Biochemist: The target is a bacterial DUF86 domain-containing protein: MSEERILLDYLNDIFESITDIREFISGISREDFFRDKKTIKAVVKSLEVIGEAAGKIPHDVREIYSEIPWQDTIAMRNRLTHEYFGVDLDIIWQTIEEDLPPLEKTVKRMIEEKA

The starting binder is a nanobody, numbered sequentially along its chain: QVQLVESGGGSVQAGGSLRLSCAASGNLSSFDRVGWFRQAPGKEREGVAALNTGNGRTYYADSVKGRFTVSLDNAKNTVYLQMNSLKPEDTALYYCAALRYEGKRPSLISPEKFYWGQGTQVTVSA

The two are predicted to dock like this:
Amino acid sequence: MSEERILLDYLNDIFESITDIREFISGISREDFFRDKKTIKAVVKSLEVIGEAAGKIPHDVREIYSEIPWQDTIAMRNRLTHEYFGVDLDIIWQTIEEDLPPLEKTVKRMIEEKA
Amino acid sequence: QVQLVESGGGSVQAGGSLRLSCAASGNLSSFDRVGWFRQAPGKEREGVAALNTGNGRTYYADSVKGRFTVSLDNAKNTVYLQMNSLKPEDTALYYCAALRYEGKRPSLISPEKFYWGQGTQVTVSA
């Protein structure tokens, strides 16, 4: 498997996970989300995949697409999986609403430019 | 340059109580979260309890829920951990911690900065 194919796999993991999250919360309010334990777990798992896959993107690629806050995106997995200070549902919702859309846009462009 | 100094650790029998204090040289309410971590011998450091300074919400590890209470006294610039019904498995080095988000808004991908104390030992005998 070529290095370009491996890169595309990680980029697709990120893109698909964002798409999954959008589908999981489709048609529900913030308050509905806070009460939906199953959806919360699915969203958290998808966010972990995003952070893990971002960590596998080569440094030279990250430098080209610097509008993505790579270090903080990578750290997201640790913030979700470490039991330090808890996981705040408000922070998860804020991340979905404000940070995933620009990440998705750039990742989609990365996939198109590498394909 | 915030310094965090823990106190109140010690030895206690199972079922006993201790209260940990963490004094800060800077304003604790200026952080987004304050709280406590612990590390037992041979284990990784784990979060114990945290308090959101903006809205007062508290967060606890499942292993301590109902037994431990975190609180912040703004007048004394001190965060506390009240530990009741202590068990031998609570034996650990307890660290005070403070977190500041350094972006414009809190999110999972906002930059974070942690500040740590030196730790205070808690030992619980069977």

All structures and binding changes here are computational predictions, not observations.

The first variant changes Ala98 to Pro and Arg105 to Trp in the binder's CDR3. Ala98 has no steady target contact, while Arg105 lies against target Glu98 and forms a salt bridge with Asp99. Would you keep it or drop it?

Structural biologist: Drop it; predicted binding suffers badly, and no reliable pose emerges. Proline may distort the base of the loop, and tryptophan gives up a charge suited to this acidic patch, but either could be responsible.

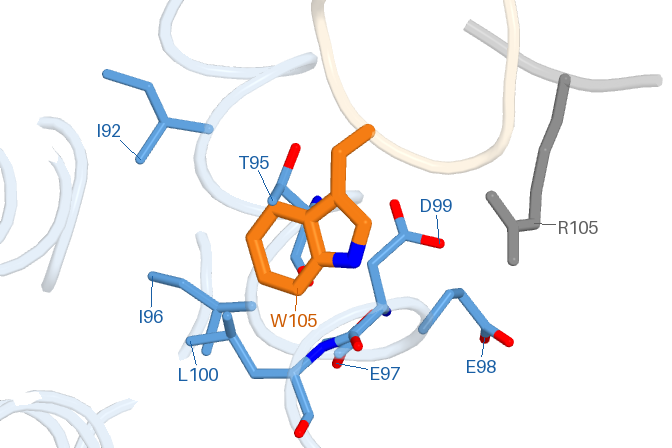
Arg105 to Trp, overlaid on the earlier pose near target Glu97, Glu98 and Asp99, with the old side chain gray, the new one orange and target residues blue. The close-ups each come from a single predicted structure, whose polar contacts are dashed; the text follows the consensus of the predictions, so the two can differ.

Biochemist: CDR3's Ser107 touches target Thr95 and hydrogen-bonds to Asp99. How would you tag Ser107 to Thr: better, worse or tie?

Structural biologist: Better, as predicted, so this becomes the template for further mutations. Threonine keeps both interactions and adds packing against target Gln94 and Asp99, while binder Arg105 gains salt bridges to target Glu97 and Glu98. The extra methyl probably fills space and steadies the loop.

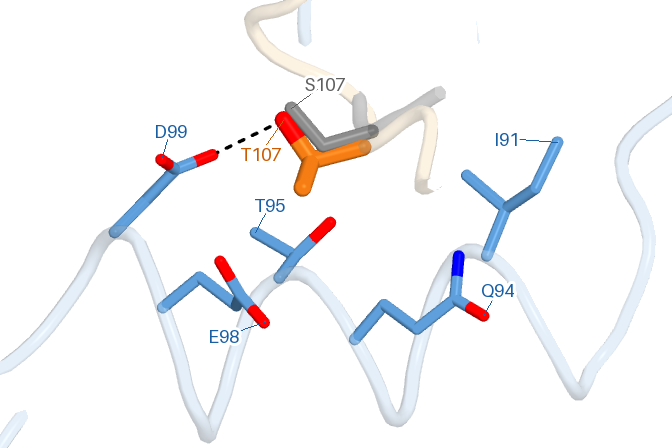
Ser107 to Thr beside target Gln94, Thr95 and Asp99.

Biochemist: Next come Asn52 to Val in CDR2, with Ile109 to His and Phe114 to Val in CDR3. Asn52 hydrogen-bonds to target Asp88; Ile109 touches target Pro69, Asp72, Thr73 and Asp99; Phe114 meets target Tyr84 and Phe85. Do you estimate that this strengthens, weakens or preserves binding?

Structural biologist: Weakens it greatly, by this estimate, leaving no dependable placement. Giving up a hydrogen bond while disturbing hydrophobic packing may be too much at once.

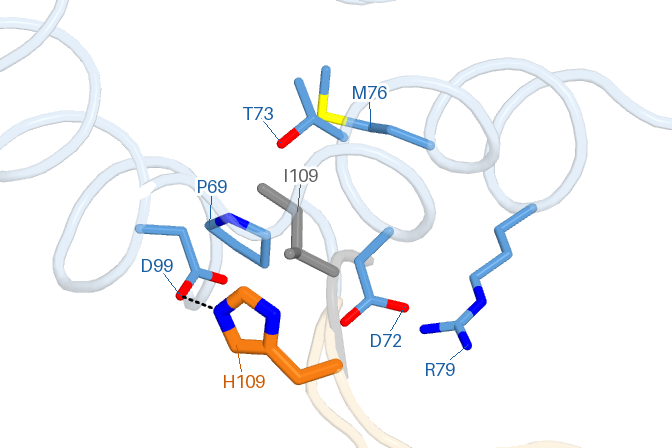
Ile109 to His near target Pro69, Asp72, Thr73 and Asp99.

Biochemist: CDR3's Pro111 only grazes target Asp72. What happens to affinity with Pro111 to Lys?

Structural biologist: Predicted affinity holds about steady, and the template keeps proline. Lysine forms a salt bridge with that aspartate, but the cost of shedding water or loosening the loop may cancel the gain.

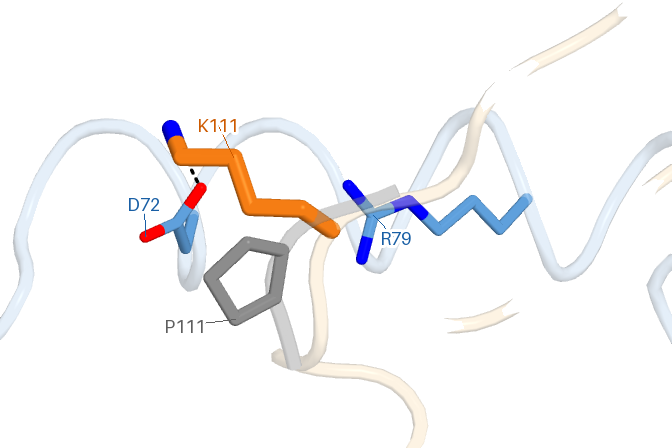
Pro111 to Lys beside target Asp72 and Arg79.

Biochemist: Ala50 in CDR2 rests against target Phe85. What is the effect of Ala50 to Val?

Structural biologist: Negative, in the prediction. Valine still touches the ring, but binder Ala97 loses its contact with it. The larger side chain probably nudges Phe85 out of a snug fit.

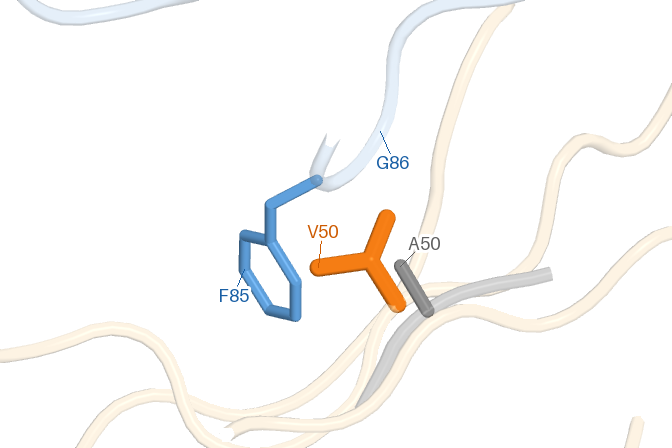
Ala50 to Val beside target Phe85 and Gly86.

Biochemist: Consider Val34 to Asp in CDR1, with Leu108 to Phe and Glu112 to Thr in CDR3. Val34 brushes target Phe85; Leu108 nestles among target Met76, Leu80, Val87, Ile91, Ile92 and Thr95; Glu112 pairs with target Arg79 and hydrogen-bonds to Tyr84. Is this a stronger or weaker candidate?

Structural biologist: Far weaker, the predictions suggest, with no trustworthy pose. Aspartate may bury a charge in the nanobody, phenylalanine may overfill the pocket, and threonine cannot form the salt bridge. Their effects can't be separated.

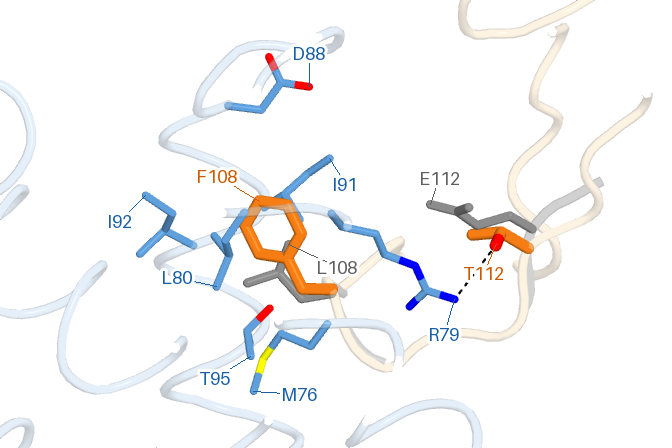
Leu108 to Phe and Glu112 to Thr near target Met76, Arg79, Leu80 and Ile91.

Biochemist: Now take Leu99 to Ile, Ile109 to Tyr and Glu112 to Arg, all in CDR3. Leu99 touches target Phe85, Ile109 lies on the target's Pro69, Asp72, Thr73 and Asp99, and Glu112 holds target Arg79 and Tyr84. Keep or drop?

Structural biologist: Keep it; computed binding improves, and all three enter the template. Tyr109 retains those neighbors, reaches target Thr95 and hydrogen-bonds to Thr73. Binder Arg57 and Tyr59 also engage target Asp90. Yet Ile99 has no steady contact here, and Arg112 sits near the like charge of target Arg79. The gains presumably outweigh these costs, though no single mutation can take the credit.

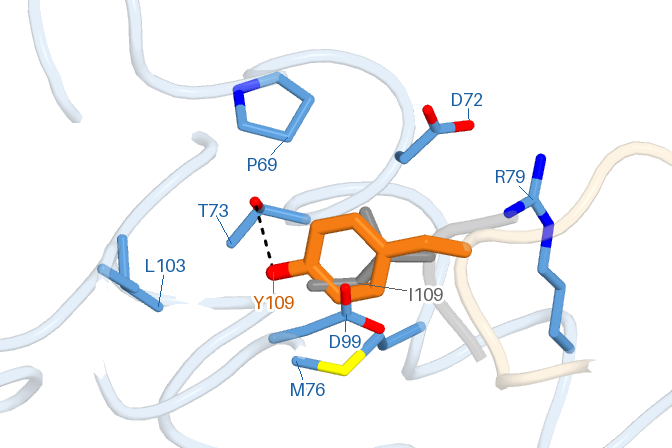
Ile109 to Tyr among target Pro69, Asp72, Thr73 and Asp99.

Biochemist: Then there is Leu108 to Val with Tyr109 to Phe. Leu108 contacts target Met76, Leu80, Ile91 and Thr95, with backbone hydrogen bonds to Arg79 and Thr95; Tyr109 has its bond to target Thr73. Better, worse or tie?

Structural biologist: Better, by prediction, and both join the template. Val108 keeps the backbone bonds, losing target Leu80 but touching Arg79 and Tyr84. Phe109 gives up the hydrogen bond and target Thr95 while gaining Met76. The hydroxyl therefore seems dispensable, and the pair may simply fit this surface more closely.

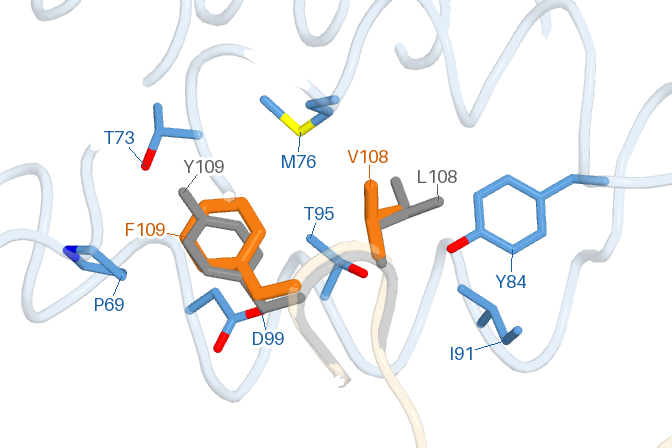
Leu108 to Val and Tyr109 to Phe among target Thr73, Met76, Tyr84 and Thr95.

Biochemist: What about Arg33 to Leu in CDR1, with Ile99 to Val and Phe114 to Asn? In this template Arg33 forms a salt bridge with target Asp88, Ile99 now touches target Phe85, and Phe114 leans on target Glu83. Is binding strengthened, weakened or preserved?

Structural biologist: Sharply weakened, by this estimate. Leu33 reaches target Phe85, but the salt bridge is gone, and neither Val99 nor Asn114 holds a steady contact. Together, those losses probably loosen the grip on this target loop.

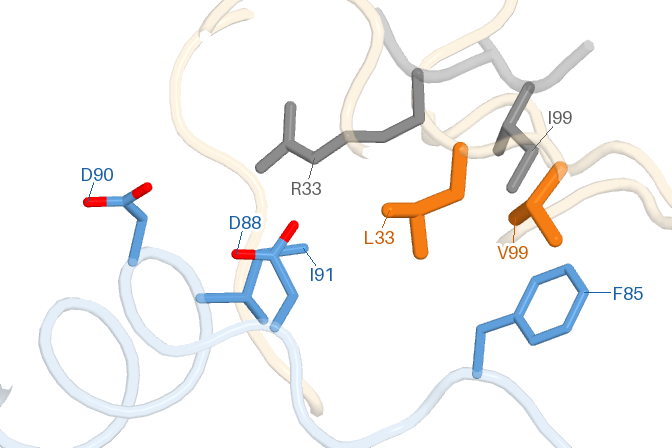
Arg33 to Leu and Ile99 to Val near target Phe85 and Asp88.

Biochemist: CDR3's Pro106 rests on target Ile91, and Val108 occupies the pocket between target Met76, Tyr84 and Ile91. What happens to affinity with Pro106 to Thr and Val108 to Asp?

Structural biologist: Predicted affinity falls steeply, and the binder's position becomes uncertain. A charge in that largely nonpolar pocket is probably costly, and losing proline may also slacken the loop.

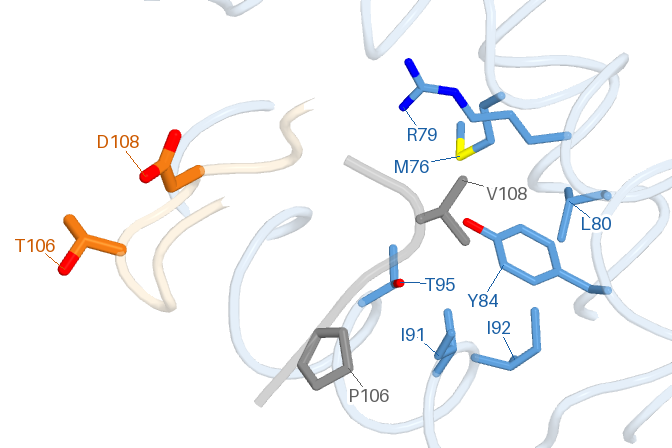
Val108 to Asp and Pro106 to Thr, overlaid on the earlier pose near target Met76, Tyr84 and Ile91.

Biochemist: Binder Thr107 touches target Gln94 and Thr95 and hydrogen-bonds to Asp99, while Phe114 meets target Glu83. Briefly, what is the effect of Thr107 to Asn with Phe114 to Tyr?

Structural biologist: Strongly negative, as modelled. Asn107 keeps the hydrogen bond but no longer lies against Gln94, and Tyr114 still meets Glu83. The pose shifts, however, breaking binder Tyr59's bond to target Asp90 and Ile99's contact with target Phe85. That wider rearrangement may explain the loss.

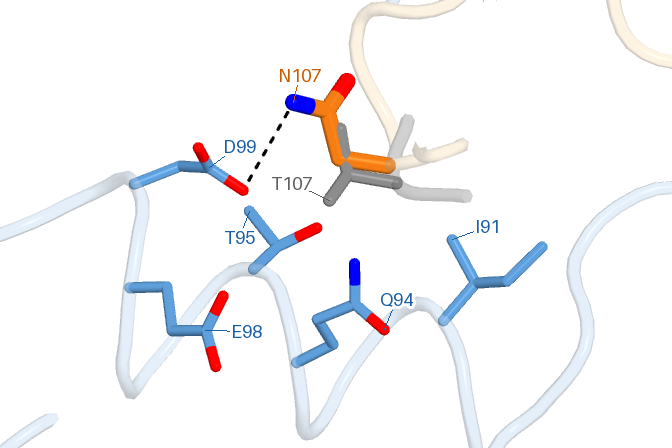
Thr107 to Asn beside target Gln94, Thr95 and Asp99.

Biochemist: Binder Phe109 covers target Pro69, Asp72, Thr73, Met76 and Asp99. Arg112, still beside target Arg79, now forms a salt bridge with Glu83 and a hydrogen bond with Tyr84. Would Phe109 to Leu with Arg112 to Val be a stronger or weaker candidate?

Structural biologist: Much weaker, it seems from the prediction. Leu109 gains a backbone bond to target Arg79 but loses Pro69, and Val112 makes no lasting contact. Both replacements may be too short to span their sites.

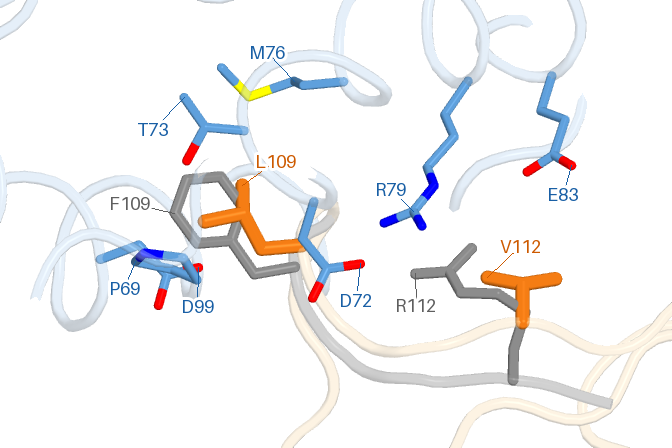
Phe109 to Leu and Arg112 to Val near target Pro69, Met76, Arg79 and Glu83.

Biochemist: CDR2's Asn55 skims target Asp90, and CDR3's Tyr101 touches target Ile91. Would you keep Asn55 to Glu with Tyr101 to Phe?

Structural biologist: Drop it; binding is expected to suffer. Phe101 retains target Ile91 and adds Phe85, but Glu55 puts a negative charge beside target Asp90. Repulsion is a plausible cause, although the lost hydroxyl could contribute.

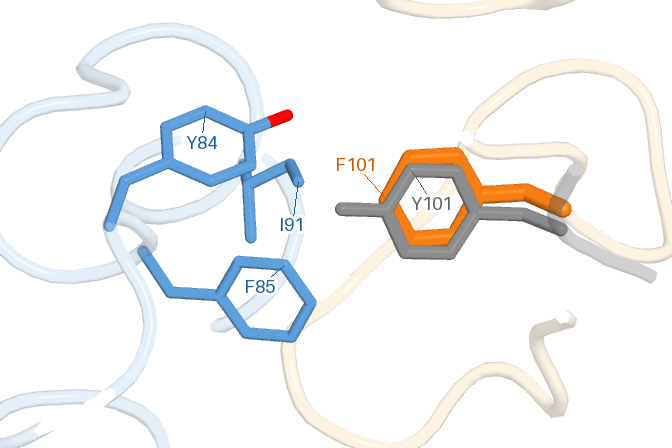
Tyr101 to Phe near target Tyr84, Phe85 and Ile91.

Biochemist: Another variant combines Arg33 to Ile, Thr107 to Ile and Val108 to Lys. Arg33 pairs with target Asp88, Thr107 bonds to target Asp99, and Val108 fills the pocket by target Met76. Better, worse or tie?

Structural biologist: Far worse, as computed, with no convincing complex. Isoleucine can make neither polar interaction, and lysine would bring a charge into the pocket near target Arg79. Any of these could hurt.

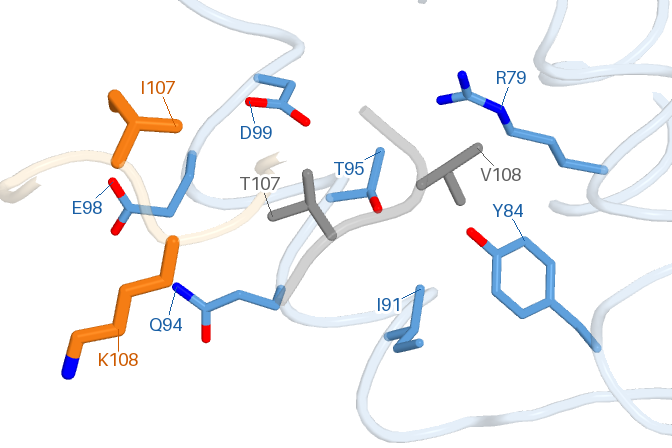
Thr107 to Ile and Val108 to Lys, overlaid on the earlier pose near target Arg79, Thr95 and Asp99.

Biochemist: CDR2's Tyr59 lies along target Val87, Asp88 and Leu89 and bonds to Asp90. CDR3's Ser110 scarcely meets target Arg79, and Arg112 holds target Glu83 and Tyr84. What is your estimate for Tyr59 to His, Ser110 to Thr and Arg112 to His?

Structural biologist: Binding weakens greatly, by this estimate. His59 touches target Asp88 and bonds to the backbone of Val87, but loses Leu89 and Asp90. Thr110 has no stable contact, and His112 only brushes target Arg79 and Tyr84. The histidines probably lack the necessary reach and, at 112, the charge.

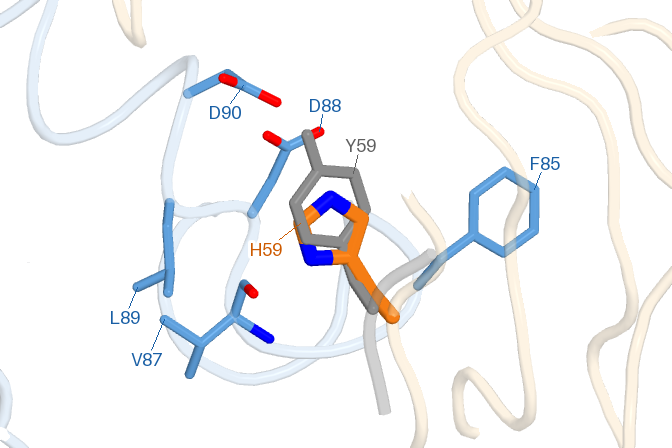
Tyr59 to His beside target Val87, Asp88, Leu89 and Asp90.

Biochemist: What happens to affinity with Thr107 to Ser, Phe109 to Leu and Arg112 to Val? Thr107 bonds to target Asp99, Phe109 covers target Pro69 and Met76, and Arg112 pairs with target Glu83.

Structural biologist: Modelled affinity falls heavily, and no pose is reliable. The latter two mutations already fare badly together but retain a pose, so this fits the idea that threonine's methyl steadies the loop.

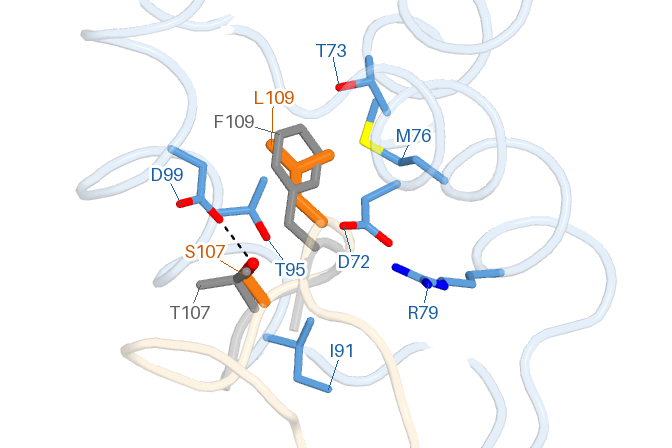
Phe109 to Leu and Thr107 to Ser near target Met76, Thr95 and Asp99.

Biochemist: Which design comes out best overall?

Structural biologist: The template carrying Leu99 to Ile, Ser107 to Thr, Leu108 to Val, Ile109 to Phe and Glu112 to Arg. It is predicted to bind far better than the start, with moderate confidence in its interface: QVQLVESGGGSVQAGGSLRLSCAASGNLSSFDRVGWFRQAPGKEREGVAALNTGNGRTYYADSVKGRFTVSLDNAKNTVYLQMNSLKPEDTALYYCAAIRYEGKRPTVFSPRKFYWGQGTQVTVSA

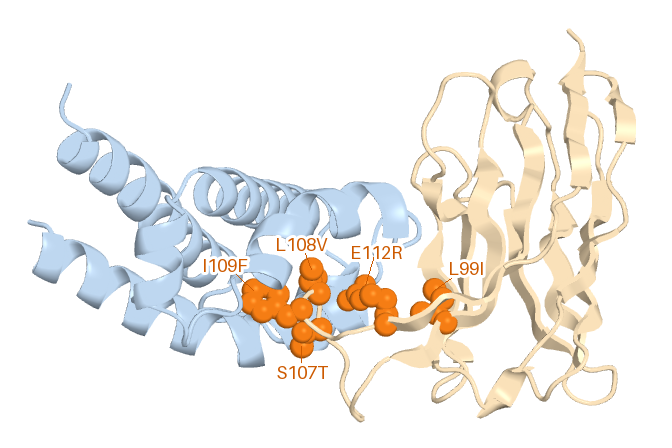
The final complex, with the target pale blue, the binder pale orange and side chains that differ from the start as orange spheres.

Biochemist: So what does this target want from a binder?

Structural biologist: The predictions favor a CDR3 fitted closely against the target's helices: threonine at 107 bonding to target Asp99, a compact hydrophobic residue at 108 with backbone bonds to target Arg79 and Thr95, and an aromatic ring at 109 reaching target Pro69.

Around the target's loop, they favor long polar side chains, with binder Arg33, Tyr59 and Arg112 meeting target Asp88, Asp90 and Glu83, respectively. Target Phe85 sits against binder Phe37, Ile99 and a small Ala50.

They disfavor extra bulk at binder position 50. Judging only from combined mutations, they also disfavor charge at 108, an acid near target Asp90, and shorter side chains at 33, 59, 112 and 114. An added salt bridge, as at 111, need not improve predicted binding.